User: What is the target, and where does the antibody sit?

Model: The target is RsbW, a serine/threonine-protein kinase from Pseudomonadota. The site combines acidic and hydrophobic helical surfaces with a neighbouring loop. Every structure and outcome here is computed, and none is measured.

User: Here are the sequences.

Target: MLIRLIVPGEYARVEDLNASLEAVLNRHGMARAIRDDVRLIVEELASNAIDYGGEPAAGTAQHELSVDISIEDGLLHLEFRDTGAPFDPLSAPEPDIDADIRDRAIGGLGVYLIRQLAHRIAYQRIDACNVLRVSLRIPQPESEP

Starting antibody Fv: VH: QVQLVQSGAEVKKPGSSVKVSCKASGGRSRKLAVSWVRQAPGQGLEWMGWIILGRSMKNYAQKFQGRVIITADESSNTAYMELNSLKSEDTAVYYCAKIQVLGDPGDPDDEGVALSIWGQGTMVTVSS VL: DIVLTQTPLSLPVSLGDQASISCRSSQSVLDIYGDNNFHWYLQKPGQSPKLLIYKVSNRFSGVPDRFSGSGSGTDFTLKISRVEAEDLGVYFCSQIIKVFQITFGAGTKLELK

Backbone model:
């Protein structure tokens, strides 16, 4: 495991999370393209968790977000967790759809972006946490650019 | 229904800059995404870049990298496109358009992305 | 990069004619970003472009059923069963590639003979 980060589920903390991830990935030699992909994925997943997570259950800690990064077999594995109410972003429609019902978009823009970038993506509700697992291909150098 | 209203026509000298605005109204979304497309007189459509207002995420076409700056003001639901070092070949109508996902949610084989709603266009004329 | 080649570039018609417009992709879109990102736009004289057909064959809201799209992979076709005066203008095909980057065809001008 390369890093595990935990922050309160607040918009102000998302940039702290991304800045820390950027620094760690850069220190481990990850190319800018994959670092940018991670930032985009984390911003979308964090935004969903904050917008749709609701209140934590009574007697629990405040809403938390966590990100685990690991590298294995040429893949970057990202696990995003939040302690909010159950919410599967892979199945949900975009919540701020325009009023014109005939033209209403059904899929979320951010989820569409994540699917374009990910090698694999899966959602699971585990132990009162939403868990989203994303893998990205790490580009291999073939010959000198 | 979202509507995109752009700023008025501009006449500019070579070497100067232009900043076109695109205000979204009639709807509300923190995740509104806007693409910029231009059309020179009698020519086709040319993509310039996009921005997602609520996240300040943006991307530029390689042709415009270094000359275009796309920004947004989330509080006013307004996107901006600034083009620097103007030349006569930059004379065009500049459009903003909403990026929208269409298809059944959660079915990756059915989802696609399109420019669903376009602004009225802003004529920018670059002449000496 | 994907290049979209439209034919014809100009299509003179009489009202009531059937019209057919082709768009050819330099690479199979199935190998890259899929048919779901292939669309047609219409720009009527003096107006902004408008989405006409999305995901190859689906009519956007308000588009009459005389418009149909078909195709897959490298070859796509837009057909108008009976041309009306309001159909005149320039038709553009488009493909969206990774992270909302857009390629347009050069356009086909549908005009009266």
């Amino acid at each position: 495991m390369l890093i595990r980060l935990i922050v309160p589920g607040e918009y102000a903390r998302v940039e702290d999370l991304n800045a820390s991830l950027e620094a760690v990935l850069n220190r481990h030699g990850m190319a800018r393209a994959i670092r940018d992909d991670v930032r985009l994925i984390v911003e979308e997943l964090a935004s969903n968790a904050i917008d749709y997570g609701g209140e934590p259950a009574a007697g629990t800690a405040q809403h938390e977000l966590s990100v685990d990064i690991s590298i294995e077999d040429g893949l970057l594995h990202l696990e995003f967790r939040d302690t909010g109410a159950p919410f599967d972003p892979l199945s949900a429609p975009e919540p701020d759809i325009d009023a014109d019902i005939r033209d209403r978009a059904i899929g979320g823009l951010g989820v569409y972006l994540i699917r374009q970038l990910a090698h694999r993506i899966a959602y699971q509700r585990i132990d009162a946490c939403n868990v989203l697992r994303v893998s990205l291909r790490i580009p291999q150098p073939e010959s000198e650019p | 229904q979202v509507q995109l209203v752009q700023s008025g026509a501009e006449v500019k000298k070579p070497g100067s800059s232009v900043k076109v605005s695109c205000k979204a109204s009639g709807g509300r979304s923190r995740k509104l995404a806007v693409s910029w497309v231009r059309q020179a007189p009698g020519q086709g459509l040319e993509w310039m870049g996009w921005i997602i207002l609520g996240r300040s995420m943006k991307n530029y076409a390689q042709k415009f990298q270094g000359r275009v700056i796309i920004t947004a003001d989330e509080s006013s639901n307004t996107a901006y496109m600034e083009l620097n070092s103007l030349k006569s070949e930059d004379t065009a109508v500049y459009y903003c358009a909403k990026i929208q996902v269409l298809g059944d949610p959660g079915d990756p084989d059915d989802e696609g992305v399109a420019l669903s709603i376009w602004g009225q266009g802003t004529m920018v004329t670059v002449s000496s | 990069d994907i290049v979209l080649t439209q034919t014809p570039l100009s299509l003179p018609v009489s009202l009531g004619d059937q019209a057919s417009i082709s768009c050819r992709s330099s690479q199979s879109v199935l190998d890259i970003y899929g048919d779901n990102n292939f669309h047609w736009y219409l720009q009527k004289p003096g107006q902004s472009p408008k989405l006409l057909i999305y995901k190859v064959s689906n009519r956007f809201s308000g588009v009459p059923d005389r418009f149909s799209g078909s195709g897959s992979g490298t070859d796509f076709t837009l057909k108008i069963s009976r041309v009306e005066a309001e159909d005149l203008g320039v038709y553009f095909c488009s493909q969206i590639i990774k992270v909302f980057q857009i390629t347009f065809g050069a356009g086909t001008k549908l005009e009266l003979k």

Model: Numbering runs sequentially along each chain, not by an antibody scheme. I label binder residues heavy or light; unlabelled residues are the target's. Each step is compared with the working design, the best so far.

User: Does heavy S29R with light Y33G weaken the interaction?

Model: No, the predicted interaction is essentially unaffected. Heavy position 29, in CDR-H1, makes no lasting contact as serine or arginine. Light Tyr33 only grazes Gln116, so glycine gives up little. Heavy Arg30 also leaves Tyr11, at no apparent cost. Neither substitution is kept.

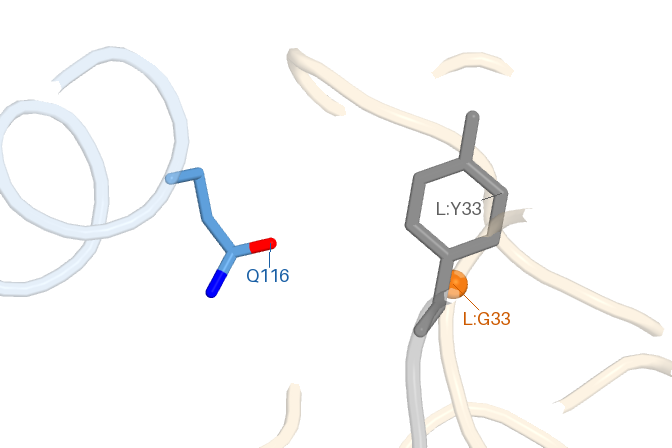
Light Y33G near target Gln116, with the old side chain gray, the new orange and target residues blue. The close-ups each come from a single predicted structure, whose polar contacts are dashed; the text goes by what most predictions agree on, which may be fewer bonds.

User: I only want variants that improve binding. Does heavy D104S with P105R qualify?

Model: It doesn't; predicted binding is flat. In CDR-H3, serine loses heavy Asp104's faint contact with Ile106. Heavy Pro105 rests against Ile106, whereas arginine merely brushes it, Ala92 and Pro93. Heavy Ile99 gains contact with Leu109, perhaps compensating. The working design stays.

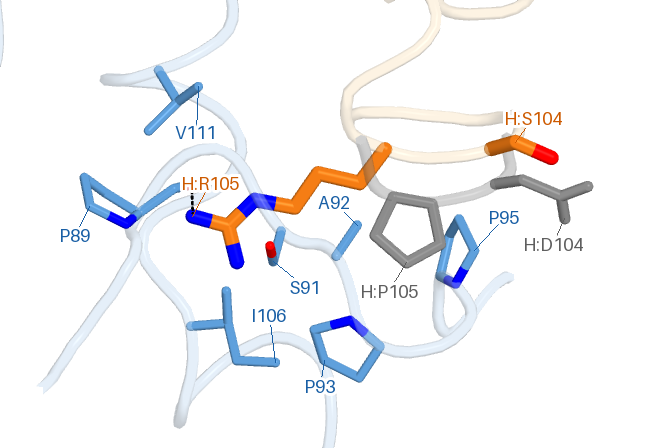
Heavy D104S and P105R near target Ala92, Pro93 and Ile106.

User: Is heavy S29G with P108E worse at binding than the working design?

Model: No, they're predicted to be comparable, so nothing carries forward. Heavy position 29 again makes no steady contact. Glutamate at heavy 108 reaches Arg115, which proline does not, but forms no salt bridge despite the opposite charges.

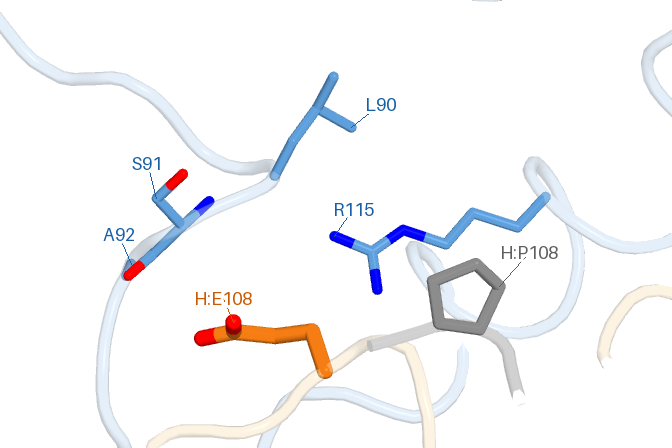
Heavy P108E near target Arg115, with the old binder laid onto the new pose.

User: Does heavy R28K favour binding or disfavour it?

Model: Neither, the predictions suggest. Lysine keeps the positive charge in CDR-H1 but drops arginine's marginal contact with Asp96. The pose shifts, with heavy Ile99 meeting Leu109 and heavy Arg30 leaving Tyr11. The working design is unchanged.

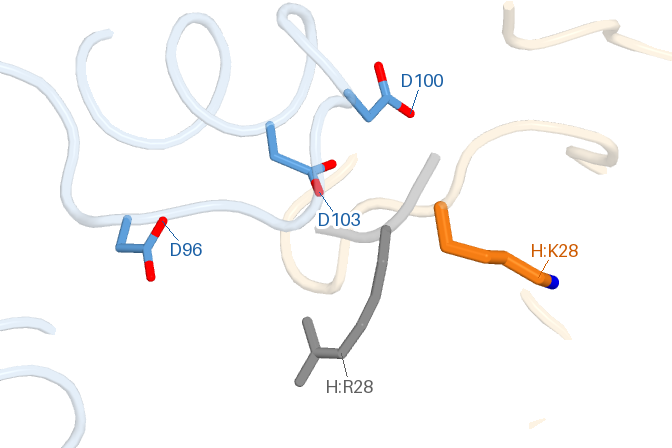
Heavy R28K near target Asp96, Asp100 and Asp103.

User: How is binding affected by heavy A33G with M57Y?

Model: Positively, in the predictions, and this becomes the working design. In CDR-H2, heavy Met57 contacts Leu40, while tyrosine's broad ring covers Asp36 too. Heavy position 33 skims Leu109 as either alanine or glycine, and heavy Ile99 gains contact with that leucine. Wider helix coverage is a plausible reason, but neither substitution is isolated.

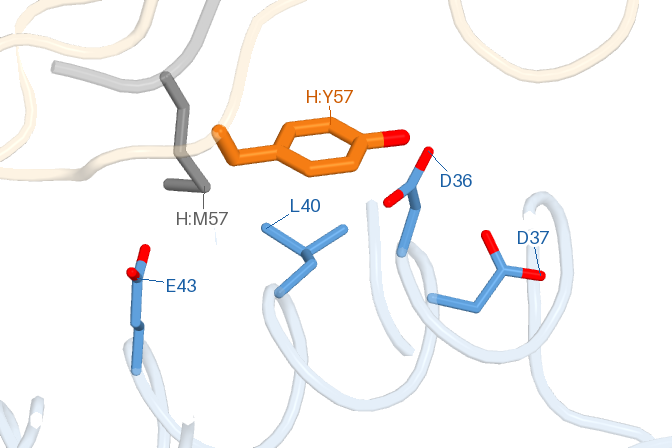
Heavy M57Y beside target Asp36, Asp37, Leu40 and Glu43.

User: Does heavy Y57F with light S61Y weaken the interaction?

Model: No, the computed interaction holds about level. Phenylalanine lacks the hydroxyl and loses Asp36 but keeps Leu40. Light Ser61, in CDR-L2, just reaches Arg102 and Asp103, whereas tyrosine lies against Arg102, and the pose shifts. Either the hydroxyl at heavy 57 is dispensable or the new contact offsets its loss. Neither is kept.

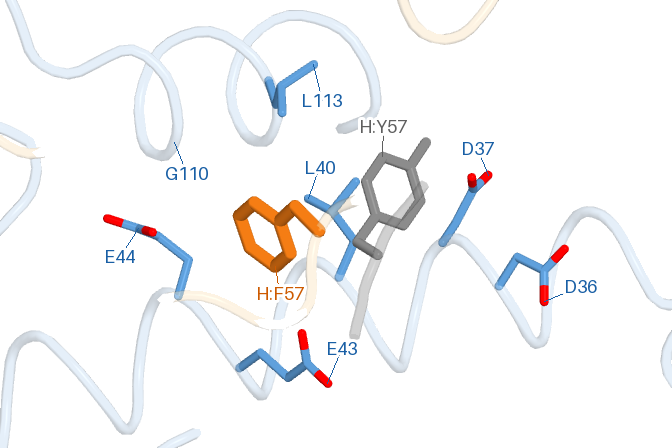
Heavy Y57F near target Asp36, Asp37 and Leu40.

User: Does heavy Y57F with I99D qualify as an improvement?

Model: It doesn't; predicted binding falls sharply, and the pair is dropped. The variant cannot be placed reliably, so its contacts are unknown. Beforehand, heavy Tyr57 covers Asp36 and Leu40, and heavy Ile99 meets Leu109. Since Y57F is tolerated in the previous step, the likelier culprit is aspartate, a charge facing a hydrophobic leucine.

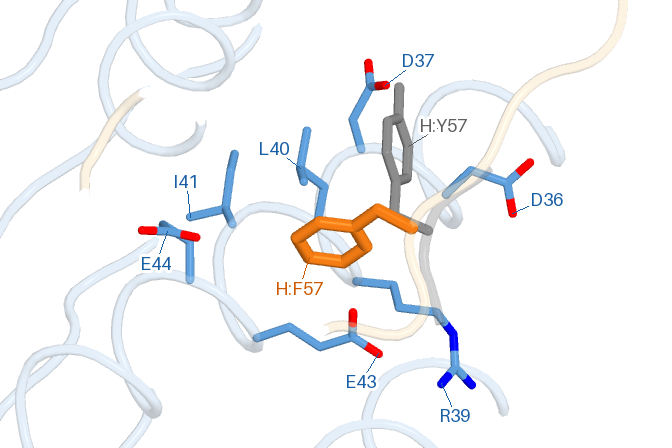
Heavy Y57F near target Asp36 and Leu40, with the variant laid onto the earlier design's pose.

User: Is heavy G33R worse at binding than the working design?

Model: Yes, it's predicted to be worse, so glycine stays. Arginine turns a glancing contact with Leu109 into a fuller one, and heavy Val113 reaches Leu109 too. Those gains don't explain the decline. Possibly a bulky, charged group is costly beside this hydrophobic patch.

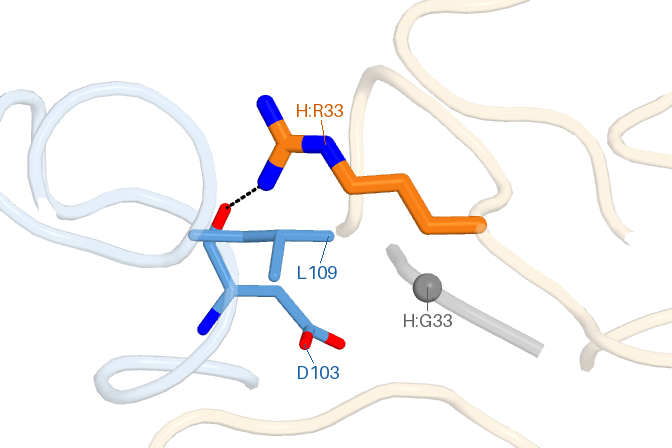
Heavy G33R near target Asp103 and Leu109.

User: Does heavy R28K with L102F favour binding or disfavour it?

Model: It's predicted to favour it, and both join the working design. Where heavy Arg28 grazes Ile97, lysine settles against it and makes a backbone hydrogen bond with Asp98. Heavy position 102 contacts Asp103 as either leucine or phenylalanine. Heavy Glu111 gains a salt bridge to Arg115, and light Tyr54 a hydrogen bond to Asp103's backbone. R28K alone is neutral in the starting design, so the ring or the combination may be what seats the loop better.

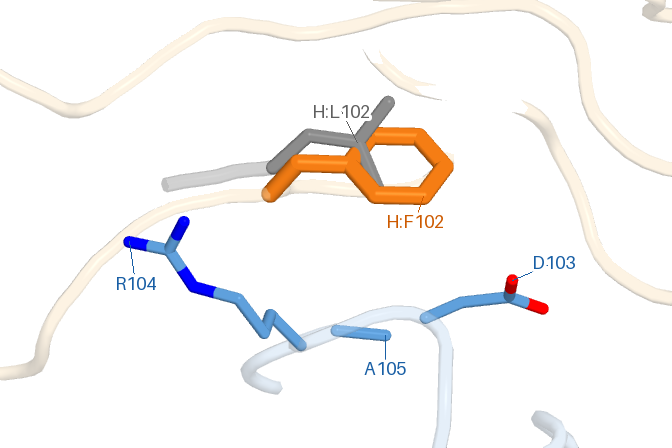
Heavy L102F beside target Asp103, Arg104 and Ala105.

User: How is binding affected by heavy K31F with G106D?

Model: Negatively, by prediction, so both are discarded. Heavy Lys31 forms salt bridges with Glu44 and Glu94; phenylalanine cannot, and only brushes Leu109. Aspartate at heavy 106 swaps glycine's faint contacts with Leu90 and Pro93 for one with Ile106. Heavy Asp104's bridge to Arg104 and light Tyr54's hydrogen bond also vanish. These polar losses probably outweigh some new packing elsewhere, though either substitution could be responsible.

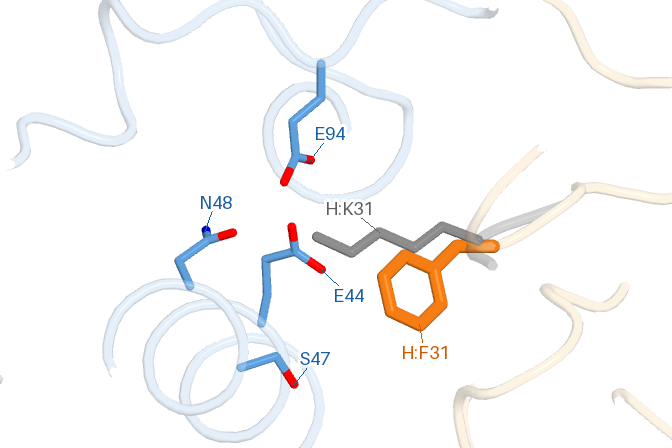
Heavy K31F near target Glu44, Ser47, Asn48 and Glu94.

User: Does heavy V101F with F102N weaken the interaction?

Model: Yes, it's predicted to weaken it greatly, leaving no trustworthy placement, and neither is kept. Heavy Val101 nestles among Ile106, Leu109 and Tyr112, with a backbone-to-backbone hydrogen bond to Ile106. Phenylalanine may be too large there, while asparagine removes the ring lying against Asp103. The two effects can't be separated.

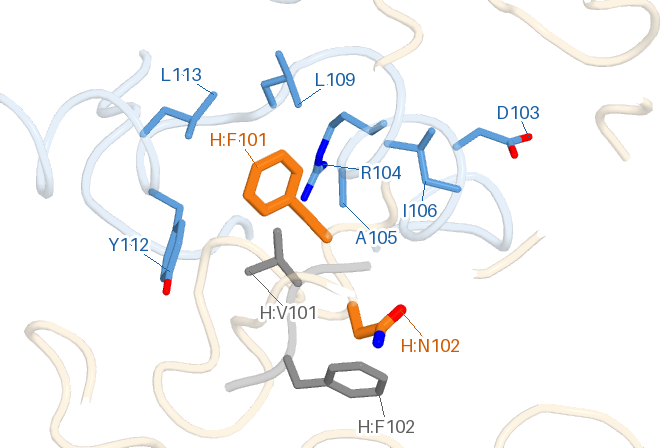
Heavy V101F and F102N near target Asp103, Ile106, Leu109 and Tyr112.

User: Does heavy K31R with Y57M qualify as an improvement?

Model: It doesn't; computed binding drops steeply, and the working design stands. Arginine stays positive but pairs with Asp51 instead of Glu44 and Glu94. Methionine keeps Leu40 and reaches Leu113, but gives up Asp36 and the hydrogen bond heavy Tyr57 now makes to Asp37. Heavy Lys28 loses Ile97 as well. Light Phe100 gains Leu109 and Tyr112, apparently too little to compensate.

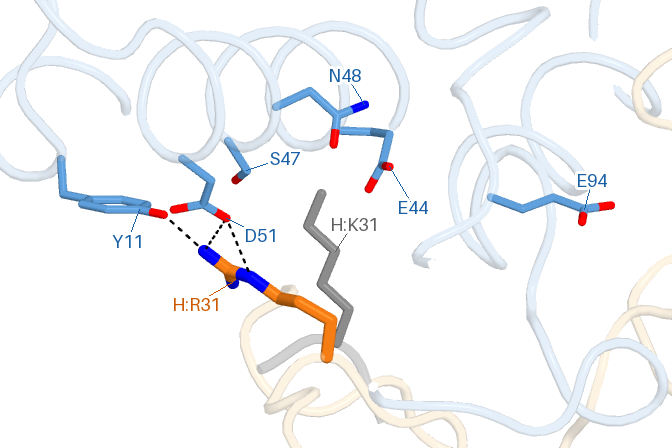
Heavy K31R near target Glu44, Asp51 and Glu94.

User: Is heavy R55Y worse at binding than the working design?

Model: No, it's predicted to be better, and it carries forward. In CDR-H2, heavy Arg55 touches Glu43 and forms a salt bridge with Glu44. Tyrosine lies across Leu40, Glu43 and Glu44 and hydrogen-bonds to Glu44. This lone substitution gains despite losing the bridge and heavy Ser56's hydrogen bonds to Glu43, probably because tyrosine both covers the leucine and satisfies the acid.

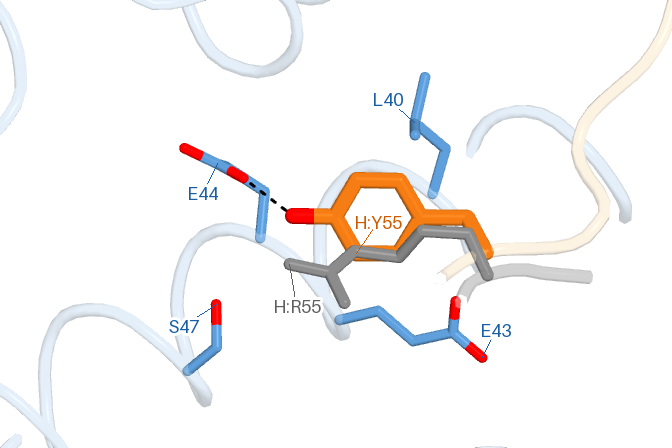
Heavy R55Y beside target Leu40, Glu43, Glu44 and Ser47.

User: Does heavy Y57M with E111P favour binding or disfavour it?

Model: The predictions strongly disfavour it, so neither is kept. Methionine again trades Asp36 and Asp37 for Leu113. Proline at heavy 111 retains Tyr112 but cannot make glutamate's salt bridge to Arg115. Heavy Trp50, Tyr55 and Pro105 also lose contacts, while light Tyr33 gains Tyr112. Both pairs containing Y57M fare badly, which casts suspicion on methionine without isolating it.

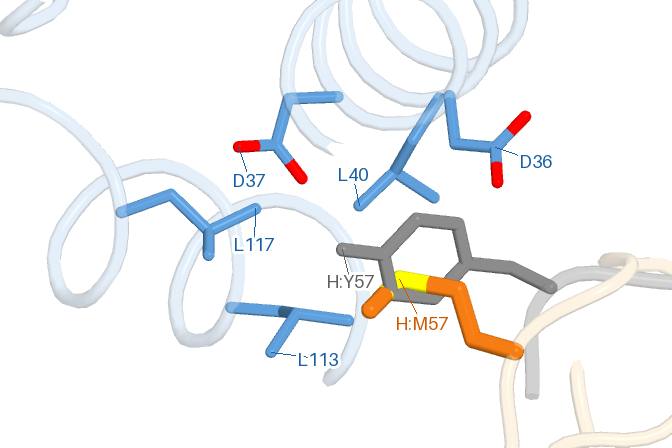
Heavy Y57M near target Asp36, Asp37, Leu40 and Leu113.

User: How is binding affected by heavy R30L with V113T?

Model: Very negatively, in the predictions; the variant finds no dependable pose and is set aside. Heavy Arg30 hydrogen-bonds to Ser47 and Asn48 and forms a salt bridge with Asp51, none of which leucine's side chain can do. Threonine puts a hydroxyl where heavy Val113 meets Tyr112. Losing arginine's network looks the larger cost, but that is inference.

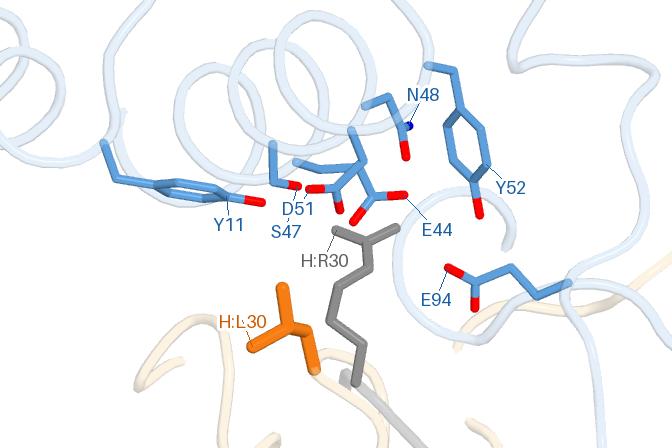
Heavy R30L near target Ser47, Asn48 and Asp51, with the variant laid onto the earlier design's pose.

User: Which design is best overall?

Model: The one carrying heavy R28K, A33G, R55Y, M57Y and L102F. It is predicted to bind far better than the start, with moderate confidence in the modelled interface.

Final design: VH: QVQLVQSGAEVKKPGSSVKVSCKASGGKSRKLGVSWVRQAPGQGLEWMGWIILGYSYKNYAQKFQGRVIITADESSNTAYMELNSLKSEDTAVYYCAKIQVFGDPGDPDDEGVALSIWGQGTMVTVSS VL: DIVLTQTPLSLPVSLGDQASISCRSSQSVLDIYGDNNFHWYLQKPGQSPKLLIYKVSNRFSGVPDRFSGSGSGTDFTLKISRVEAEDLGVYFCSQIIKVFQITFGAGTKLELK

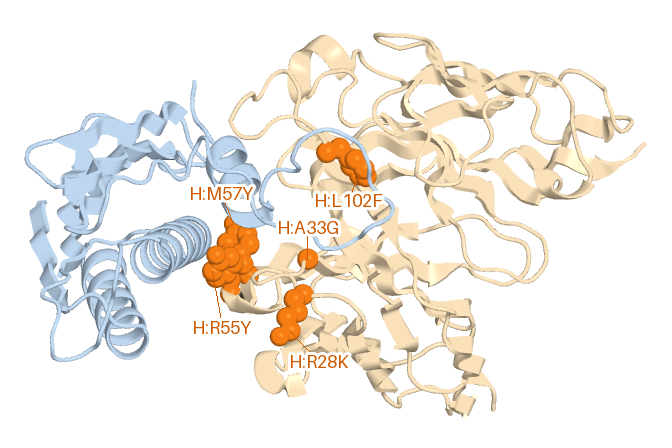
The whole final complex, with the target pale blue, the binder pale orange and side chains that differ from the start as orange spheres.

User: What does this target want from a binder?

Model: The predictions favour aromatic residues at heavy 55 and 57, where tyrosines cover Leu40 and hydrogen-bond to Glu44 and Asp37. The evidence is cleanest at 55, and phenylalanine may serve at 57.

They also favour hydrophobic cover for Ile106, Leu109, Tyr112 and Leu113, supplied by heavy Trp50, Ile52, Ile99, Val101 and Val113 and light Val99. Around that patch, charges are matched: heavy Arg30 with Asp51, Lys98 with Asp96, Glu111 with Arg115, and Asp104 and Asp110 with Arg104. Heavy Lys28 rests against Ile97. Heavy Lys31 and Phe102 seem worth keeping, though neither makes a prominent contact in the final model.

The predictions argue against arginine at heavy 33. From paired substitutions, and so less certainly, they warn against charge at heavy 99, extra bulk at 101, methionine at 57, and removing the charges at 30, 31 or 111.